# Side-chain changes in a minibinder against a Haliscomenobacter DUF6565 protein

The surface covered by the binder was almost entirely helical, a long strip of leucine, isoleucine and other nonpolar side chains interspersed with charged ones. It belonged to the target, a DUF6565 domain-containing protein from Haliscomenobacter, and was met by a three-helix minibinder of 64 residues.

Target sequence: MRILLLCFCAFFLLHCSERQRMENRKDAYIRSFNKFIERVEKNAPGFTKADWETADEELDQWTGIKRHDIQEALTNEDEAFVNELESRFETAYAQYLKQRILNGIKETVKDAKKEIREGVEDLIEK

Starting binder sequence: DLVELLEKKGGGDEETARRILEVLEEYSKRNPDGRSARPAMQALREYIDFLRDQEERRARRRRR

Folding the sequences together gives this model.
Amino acid sequence: MRILLLCFCAFFLLHCSERQRMENRKDAYIRSFNKFIERVEKNAPGFTKADWETADEELDQWTGIKRHDIQEALTNEDEAFVNELESRFETAYAQYLKQRILNGIKETVKDAKKEIREGVEDLIEK
Amino acid sequence: DLVELLEKKGGGDEETARRILEVLEEYSKRNPDGRSARPAMQALREYIDFLRDQEERRARRRRR
Repeated sequence: MRILLLCFCAFFLLHCSERQRMENRKDAYIRSFNKFIERVEKNAPGFTKADWETADEELDQWTGIKRHDIQEALTNEDEAFVNELESRFETAYAQYLKQRILNGIKETVKDAKKEIREGVEDLIEK
Repeated sequence: DLVELLEKKGGGDEETARRILEVLEEYSKRNPDGRSARPAMQALREYIDFLRDQEERRARRRRR
């Protein structure tokens, strides 16, 4: 009777320790993902296309296998925060693509006649 | 100036991006050296793909 109780208590203590380790890994995941996003936002103005490709591959790790590893520990509040981190990445990348579009349009206007520039400007201003 | 207008008017709108692409494609057809519009058209196609993928990811995140 006492030996079975001690084994039962030891089993519960091991489970509590594992839950705490999982919580610690989830907290580290969120902090590190947040640092990655902050780094992307800070350095984005100087990113080349290759830098964006590398950053996108890293994002895939954060939203894929790294998230899966701690998924069961995420609260609803945690999931909202993590989803917002992904949205911040998307915003930074969208800004890069928009800048490429506008630079391309400027080069086209430099070579093009007045007609195409006016057509594009009219469409944007609608 | 055009950067601000594109962002303000509807830079996140796929319809607006496709209409701009149509203008550039028409220019390219009328200009034998339409290669001058190619970088803009490529960037627009990538942006349209991005907007579509973004909407799909947002739909998955809503869970309902």

All structures and outcomes described here came from computation, and none was measured experimentally. Each trial introduced mutations into the best binder so far, termed the working design, and was judged against it.

## 1. Ala40Thr

Ala40, in the binder's third helix, rested against target Gly104 and Ile105. Against the target, Ala40Thr made for a worse predicted binder. The threonine hydrogen-bonded to the Gly104 backbone but lost Ile105, suggesting that a branched side chain fitted poorly where the helices approached closely.

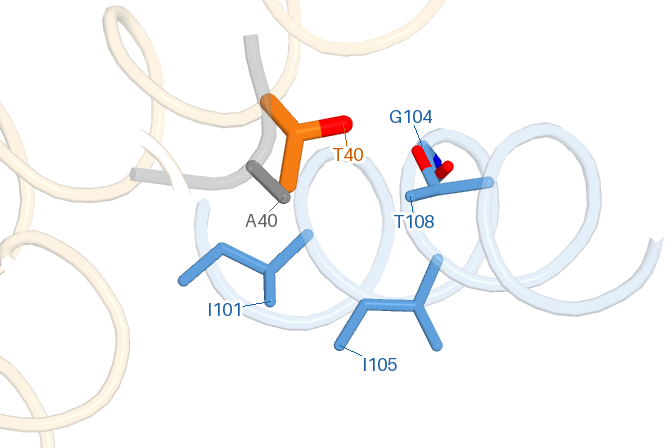
Ala40Thr, with the old side chain in gray, the new one in orange, and target Ile101, Gly104, Ile105 and Thr108 in blue. Each close-up shows one of several predicted models, with close polar atoms joined by dashes; the text follows the consensus of the predictions, so the two can differ.

## 2. Ala40Ser/Gln54Phe

Ala40 was changed again, together with Gln54, which hydrogen-bonded to target Glu90 from farther along the same helix. All told, the Ala40Ser/Gln54Phe variant was predicted to bind far more weakly. It could not be placed reliably on the target, so no contacts were available to explain the loss or assign it to either mutation.

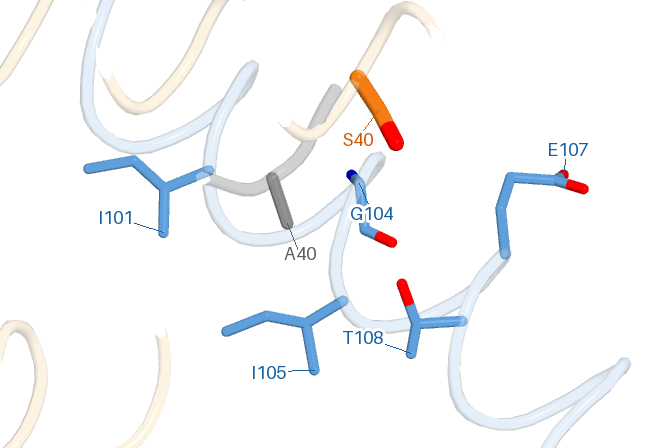
Ala40Ser, overlaid on the earlier design's pose, near target Gly104, Ile105 and Thr108.

## 3. Gly34Ser

Gly34 lay in the loop between the binder's second and third helices, without a lasting target contact. If Gly34Ser were made, the prediction indicated, binding would probably be improved. The serine formed a hydrogen bond to target Asp111, plausibly anchoring a flexible loop, although binder Arg19 lost touch with target Leu123. This variant became the working design.

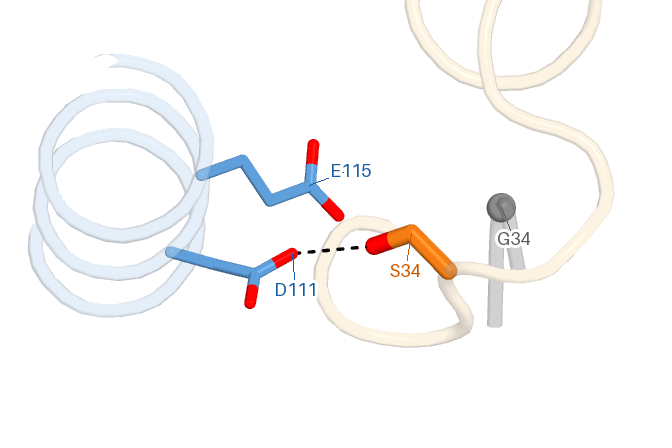
Gly34Ser beside target Asp111 and Glu115, with the old binder overlaid on the new pose.

## 4. Asn31Tyr/Phe50Met

Loop residue Asn31 only grazed target Glu115, whereas Phe50 in the third helix lay against target Glu90, Tyr93, Ala94 and Leu97. As far as predicted binding went, Asn31Tyr/Phe50Met was highly detrimental. No dependable arrangement of the complex emerged. Losing the well-packed aromatic ring was a plausible cause, but the tyrosine could also have contributed.

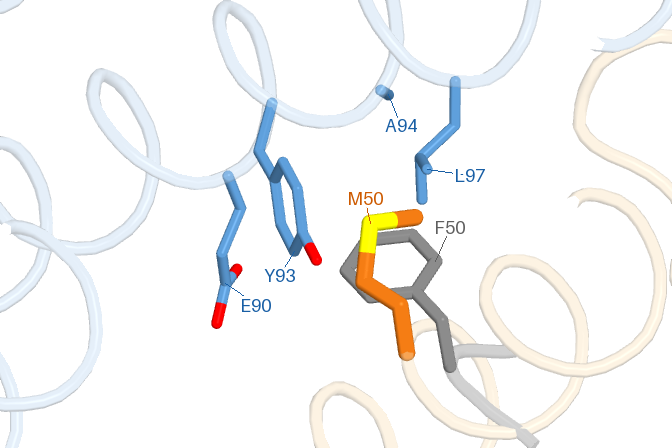
Phe50Met with target Glu90, Tyr93, Ala94 and Leu97.

## 5. Leu24Val/Ser34Glu

Leu24, in the second helix, lightly touched target Ile105 and Thr108, while Ser34 held the new bond to Asp111. Carrying Leu24Val/Ser34Glu, the binder formed a weaker modelled interaction than the working design did. It shifted on the target, with Val24 meeting target Ile116 and Glu34 meeting target Val109. Glutamate cannot normally donate the lost hydrogen bond and may have been repelled by Asp111, though its effect was not isolated.

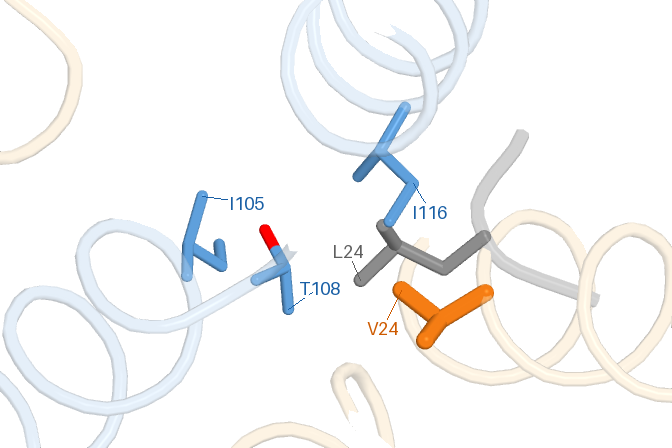
Leu24Val with target Ile105, Thr108 and Ile116.

## 6. Lys8Arg/Ala37Tyr

Lys8 in the first helix had no regular target partner, and Ala37, early in the third, just reached target Thr108. Lys8Arg/Ala37Tyr made for a poorer binder in the prediction. Arg8 remained unengaged, while Tyr37 settled against Thr108 and binder Tyr27 lost its packing on target Thr108 and Ala112. The added ring may have competed with the existing one for space.

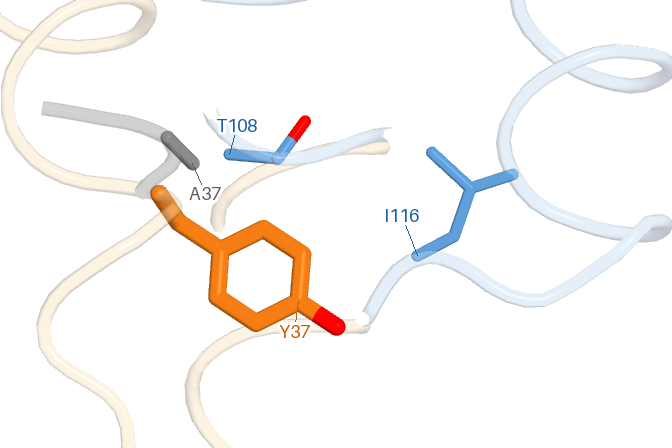
Ala37Tyr with target Thr108 and Ile116.

## 7. Ser36Gly

Ser36, in the binder's loop, made a backbone hydrogen bond to target Thr108 and both touched and hydrogen-bonded to target Asp111. Overall, the Ser36Gly variant was computed to bind much more weakly. Glycine kept only the Thr108 bond. New backbone bonds from binder Arg35 to Asp111 and binder Ala37 to Thr108 apparently could not compensate for the missing side chain or a looser loop.

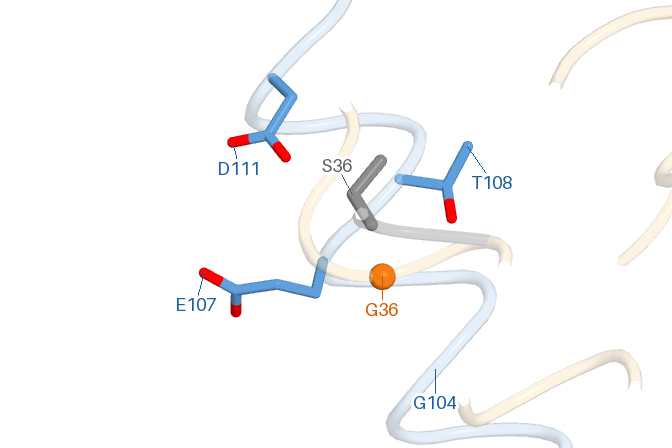
Ser36Gly with target Gly104, Glu107, Thr108 and Asp111.

## 8. Ser36Gly/Tyr47Phe

The same loop mutation was paired with a change at Tyr47, which lay in the third helix against target Leu97, Lys98 and Ile101. With Ser36Gly/Tyr47Phe, binding would be expected to suffer. Gly36 made only glancing contacts, although binder Arg35 gained a salt bridge to target Asp111. Phe47 retained all three of the tyrosine's partners, and the loss was milder than with Ser36Gly alone, suggesting that the ring mattered more than its hydroxyl.

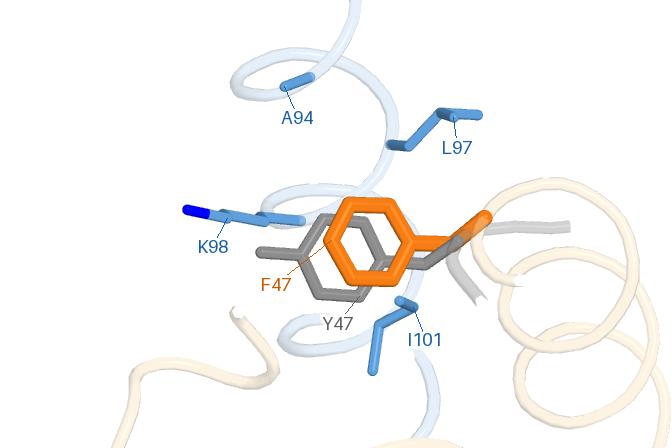
Tyr47Phe with target Ala94, Leu97, Lys98 and Ile101.

## 9. Glu7Ile

Glu7, in the first helix, had no persistent contact with the target. For modelled binding, Glu7Ile was detrimental. The isoleucine scarcely reached target Ile101, while binder Val3 gained target Ile105 and binder Leu6 lost target Leu102. The extra nonpolar surface probably remained too exposed to be useful.

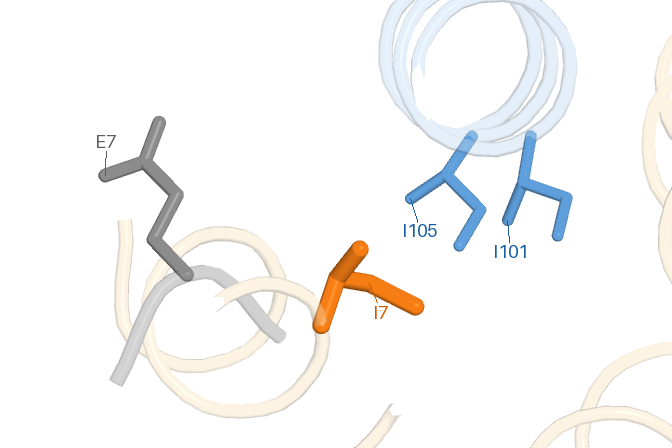
Glu7Ile near target Ile101 and Ile105, with the old binder overlaid on the new pose.

## 10. Leu6Tyr/Asn31His

Leu6 in the first helix sat against target Ile101 and Leu102, and Asn31 brushed target Glu115. With Leu6Tyr/Asn31His, the computed interaction was weaker than that of the working design. Tyr6 kept both partners, added target Lys98 and Ile105, and hydrogen-bonded to the Lys98 backbone, while His31 remained marginal. These richer contacts did not explain the result.

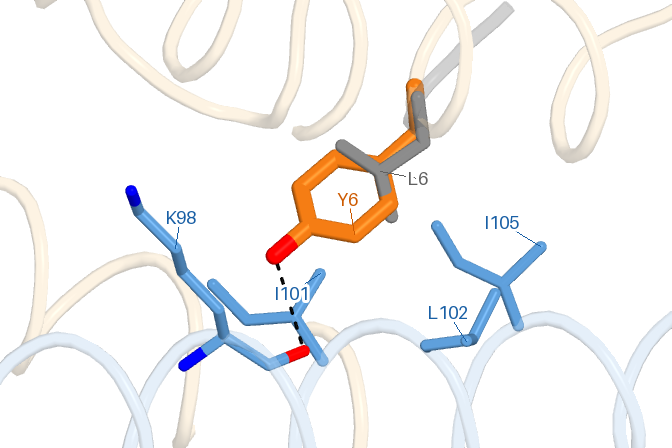
Leu6Tyr with target Lys98, Ile101, Leu102 and Ile105.

## 11. Tyr27Arg

From the second helix, Tyr27 covered target Thr108 and Ala112 and hydrogen-bonded to Asp111. Against this target, Tyr27Arg yielded a worse predicted binder. Arginine lay along target Ala112 and Ile116 without forming a salt bridge to either nearby acid. The rigid ring and its hydroxyl probably suited this partly nonpolar site better than a flexible, charged chain.

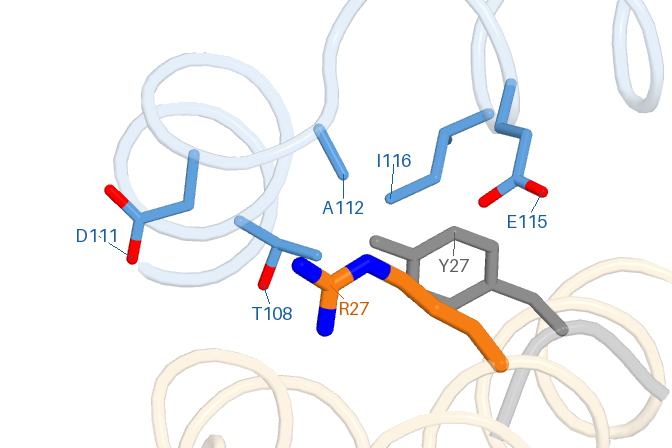
Tyr27Arg with target Thr108, Asp111, Ala112, Glu115 and Ile116.

## 12. Asp1Ser/Gln54Arg

Asp1, at the binder's amino terminus, had no stable target contact, and Gln54 hydrogen-bonded to target Glu90. All told, the Asp1Ser/Gln54Arg variant was predicted to bind more strongly. Ser1 stayed free of the target, and Arg54 rested against Glu90 without a salt bridge. The contacts offered no clear explanation, although both mutations added net positive charge, which may have suited the target's acidic residues. Both joined Gly34Ser in the working design.

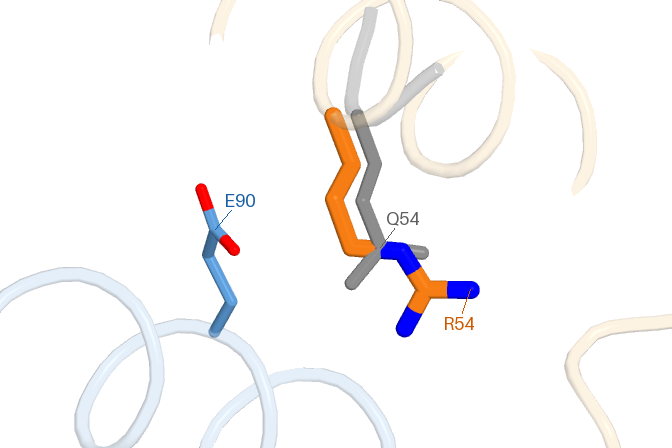
Gln54Arg beside target Glu90.

## 13. Ser36Gly

Glycine was tried again at position 36 in the updated working design, where serine still engaged target Thr108 and Asp111. Were Ser36Gly made here, the model indicated, binding would probably be compromised. The backbone bonds seen in trial 7 reappeared, and binder Ala40 lost target Ile105. The penalty was smaller than in that trial, but again pointed to the serine's hold on Asp111.

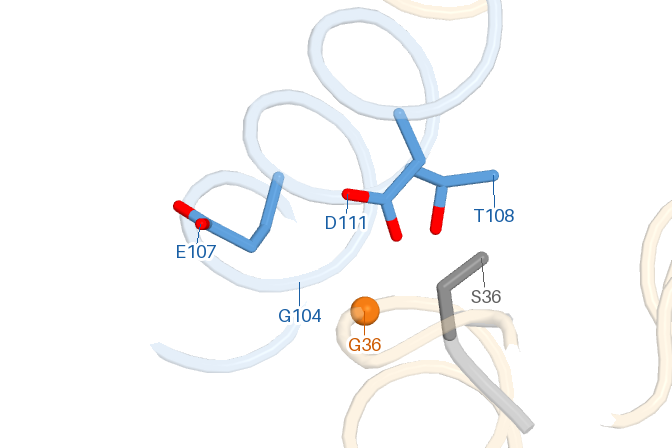
Ser36Gly among target Gly104, Glu107, Thr108 and Asp111.

## 14. Val3Glu/Asp53Arg

Val3 in the first helix skimmed target Leu102, and Asp53 in the third had no consistent partner. As far as predicted binding was concerned, Val3Glu/Asp53Arg was beneficial. Glu3 lay against target Leu102 and Lys106, and Arg53 formed salt bridges with target Asp56 and Asp60. Binder Arg57 switched its bridge from target Glu90 to Asp56, and binder Arg61 also released Glu90. Reversing a charge opposite an acidic patch was a likely advantage, though neither mutation was tested alone. Both were carried forward.

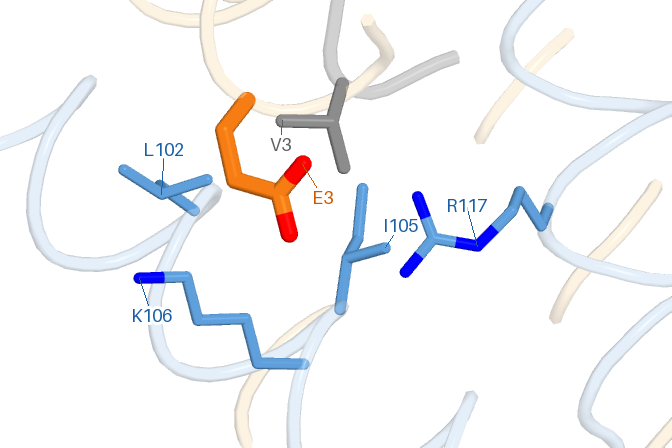
Val3Glu with target Leu102, Ile105, Lys106 and Arg117.

## 15. Gln42Glu

Gln42, in the third helix, made faint contact with target Lys49 and Arg100. Carrying Gln42Glu, the binder formed a modelled interaction that roughly matched that of the working design. Glu42 gained a salt bridge to Lys49, whose value may have been offset by the cost of stripping water from the charges. The mutation was not retained.

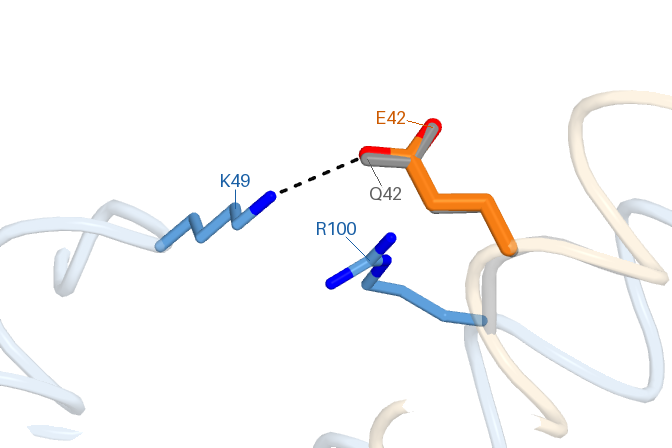
Gln42Glu with target Lys49 and Arg100.

## 16. Leu44Trp/Phe50Ile

In the third helix, Leu44 touched target Ile101, and Phe50 spanned target Glu90, Tyr93, Ala94 and Leu97. Leu44Trp/Phe50Ile made for a far worse binder by computation. Trp44 found no additional partner, Ile50 lost Glu90 and Ala94, and some contacts from the other binder helices disappeared. Crowding at position 44, poorer coverage at position 50, or both could have been responsible.

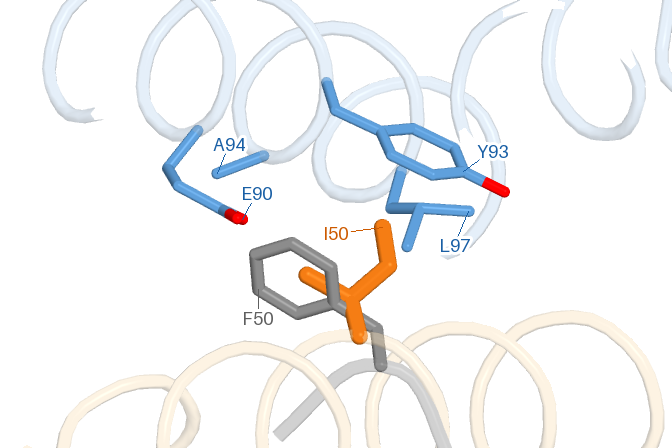
Phe50Ile with target Glu90, Tyr93, Ala94 and Leu97.

## 17. Glu7Asn/Arg63Gly

Neither Glu7 in the first helix nor Arg63 near the end of the third steadily engaged the target. On balance, the Glu7Asn/Arg63Gly variant was predicted to bind about as well as the working design, which was kept. Asn7 hydrogen-bonded to target Lys98, and Gly63 stayed out of contact. Binder Glu3 and Leu6 lost target Lys106 and Leu102, respectively, perhaps cancelling the gain.

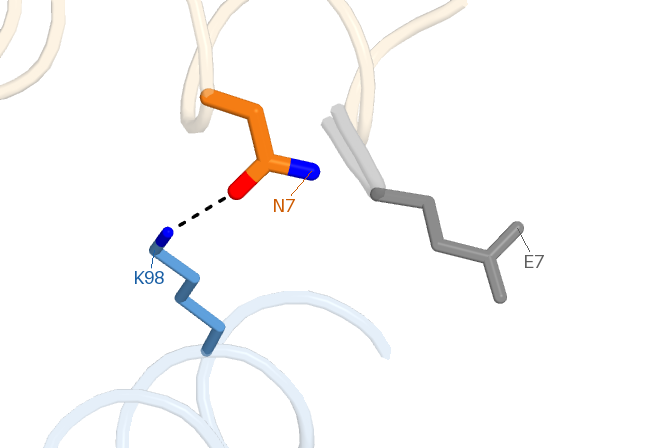
Glu7Asn beside target Lys98, with the old binder overlaid on the new pose.

## 18. Ser36Ala

Ser36, still bonded to target Thr108 and Asp111, was replaced by alanine, removing only its hydroxyl. In terms of expected binding, Ser36Ala was detrimental. The backbone bond to Thr108 survived, but the contacts with Asp111 did not. Because alanine adds little flexibility, the result suggested that the missing hydroxyl had also contributed to the losses with glycine.

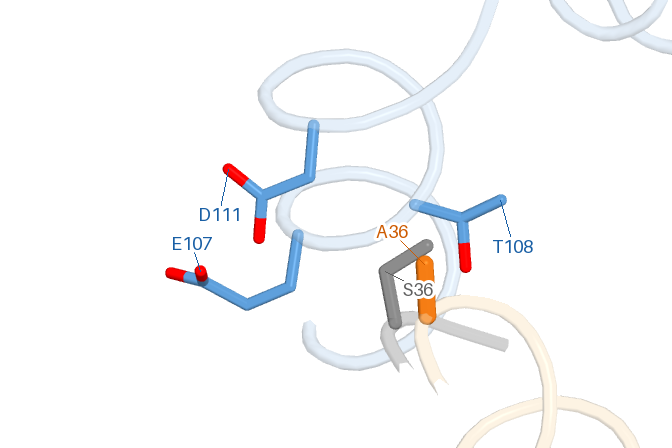
Ser36Ala with target Glu107, Thr108 and Asp111.

## The final design and the target's preferences

The best design was that of trial 14, carrying Asp1Ser/Val3Glu/Gly34Ser/Asp53Arg/Gln54Arg. It was predicted to bind far better than the starting design, and its interface was modelled with confidence.

Final binder sequence: SLEELLEKKGGGDEETARRILEVLEEYSKRNPDSRSARPAMQALREYIDFLRRREERRARRRRR

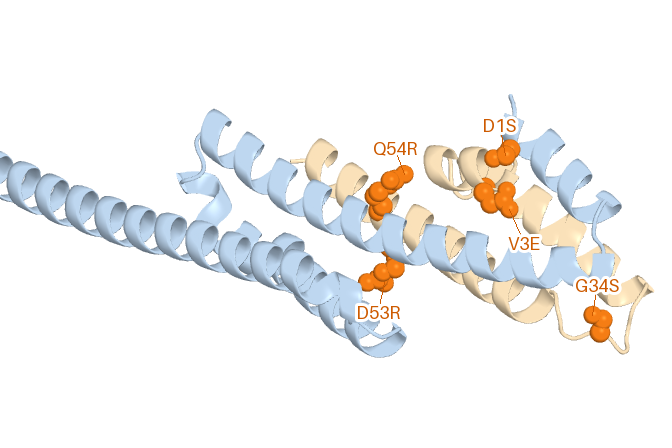
The final complex, with the target in pale blue, the binder in pale orange and the side chains that differ from the start as orange spheres.

The predictions favored preserving the nonpolar face of the binder's third helix: a small alanine at position 40 opposite target Gly104, leucine at 44 against Ile101, and aromatic rings at 47 and 50 along the target's Tyr93 to Ile101 stretch. The evidence for the last three positions came only from paired mutations. Binder Leu5, Leu6 and Ile20 extended the packing to target Ile124.

Around target Asp111, the predictions favored hydroxyl groups, with serines at binder positions 34 and 36 and a tyrosine at 27 covering the adjacent surface. Each preference was supported by a single mutation. Toward the binder's carboxyl end they favored positive charge, with Arg53 and Arg57 facing target Asp56 and Asp60, and Arg54, Arg58 and Arg61 facing target Glu90 or Glu86.

The predictions argued against enlarging binder Ala40, removing the Ser36 hydroxyl or exchanging Tyr27 for arginine, and, less certainly, against replacing Phe50 or placing an acid at position 34. A new hydrogen bond or salt bridge did not by itself ensure better predicted binding, particularly when existing packing was lost.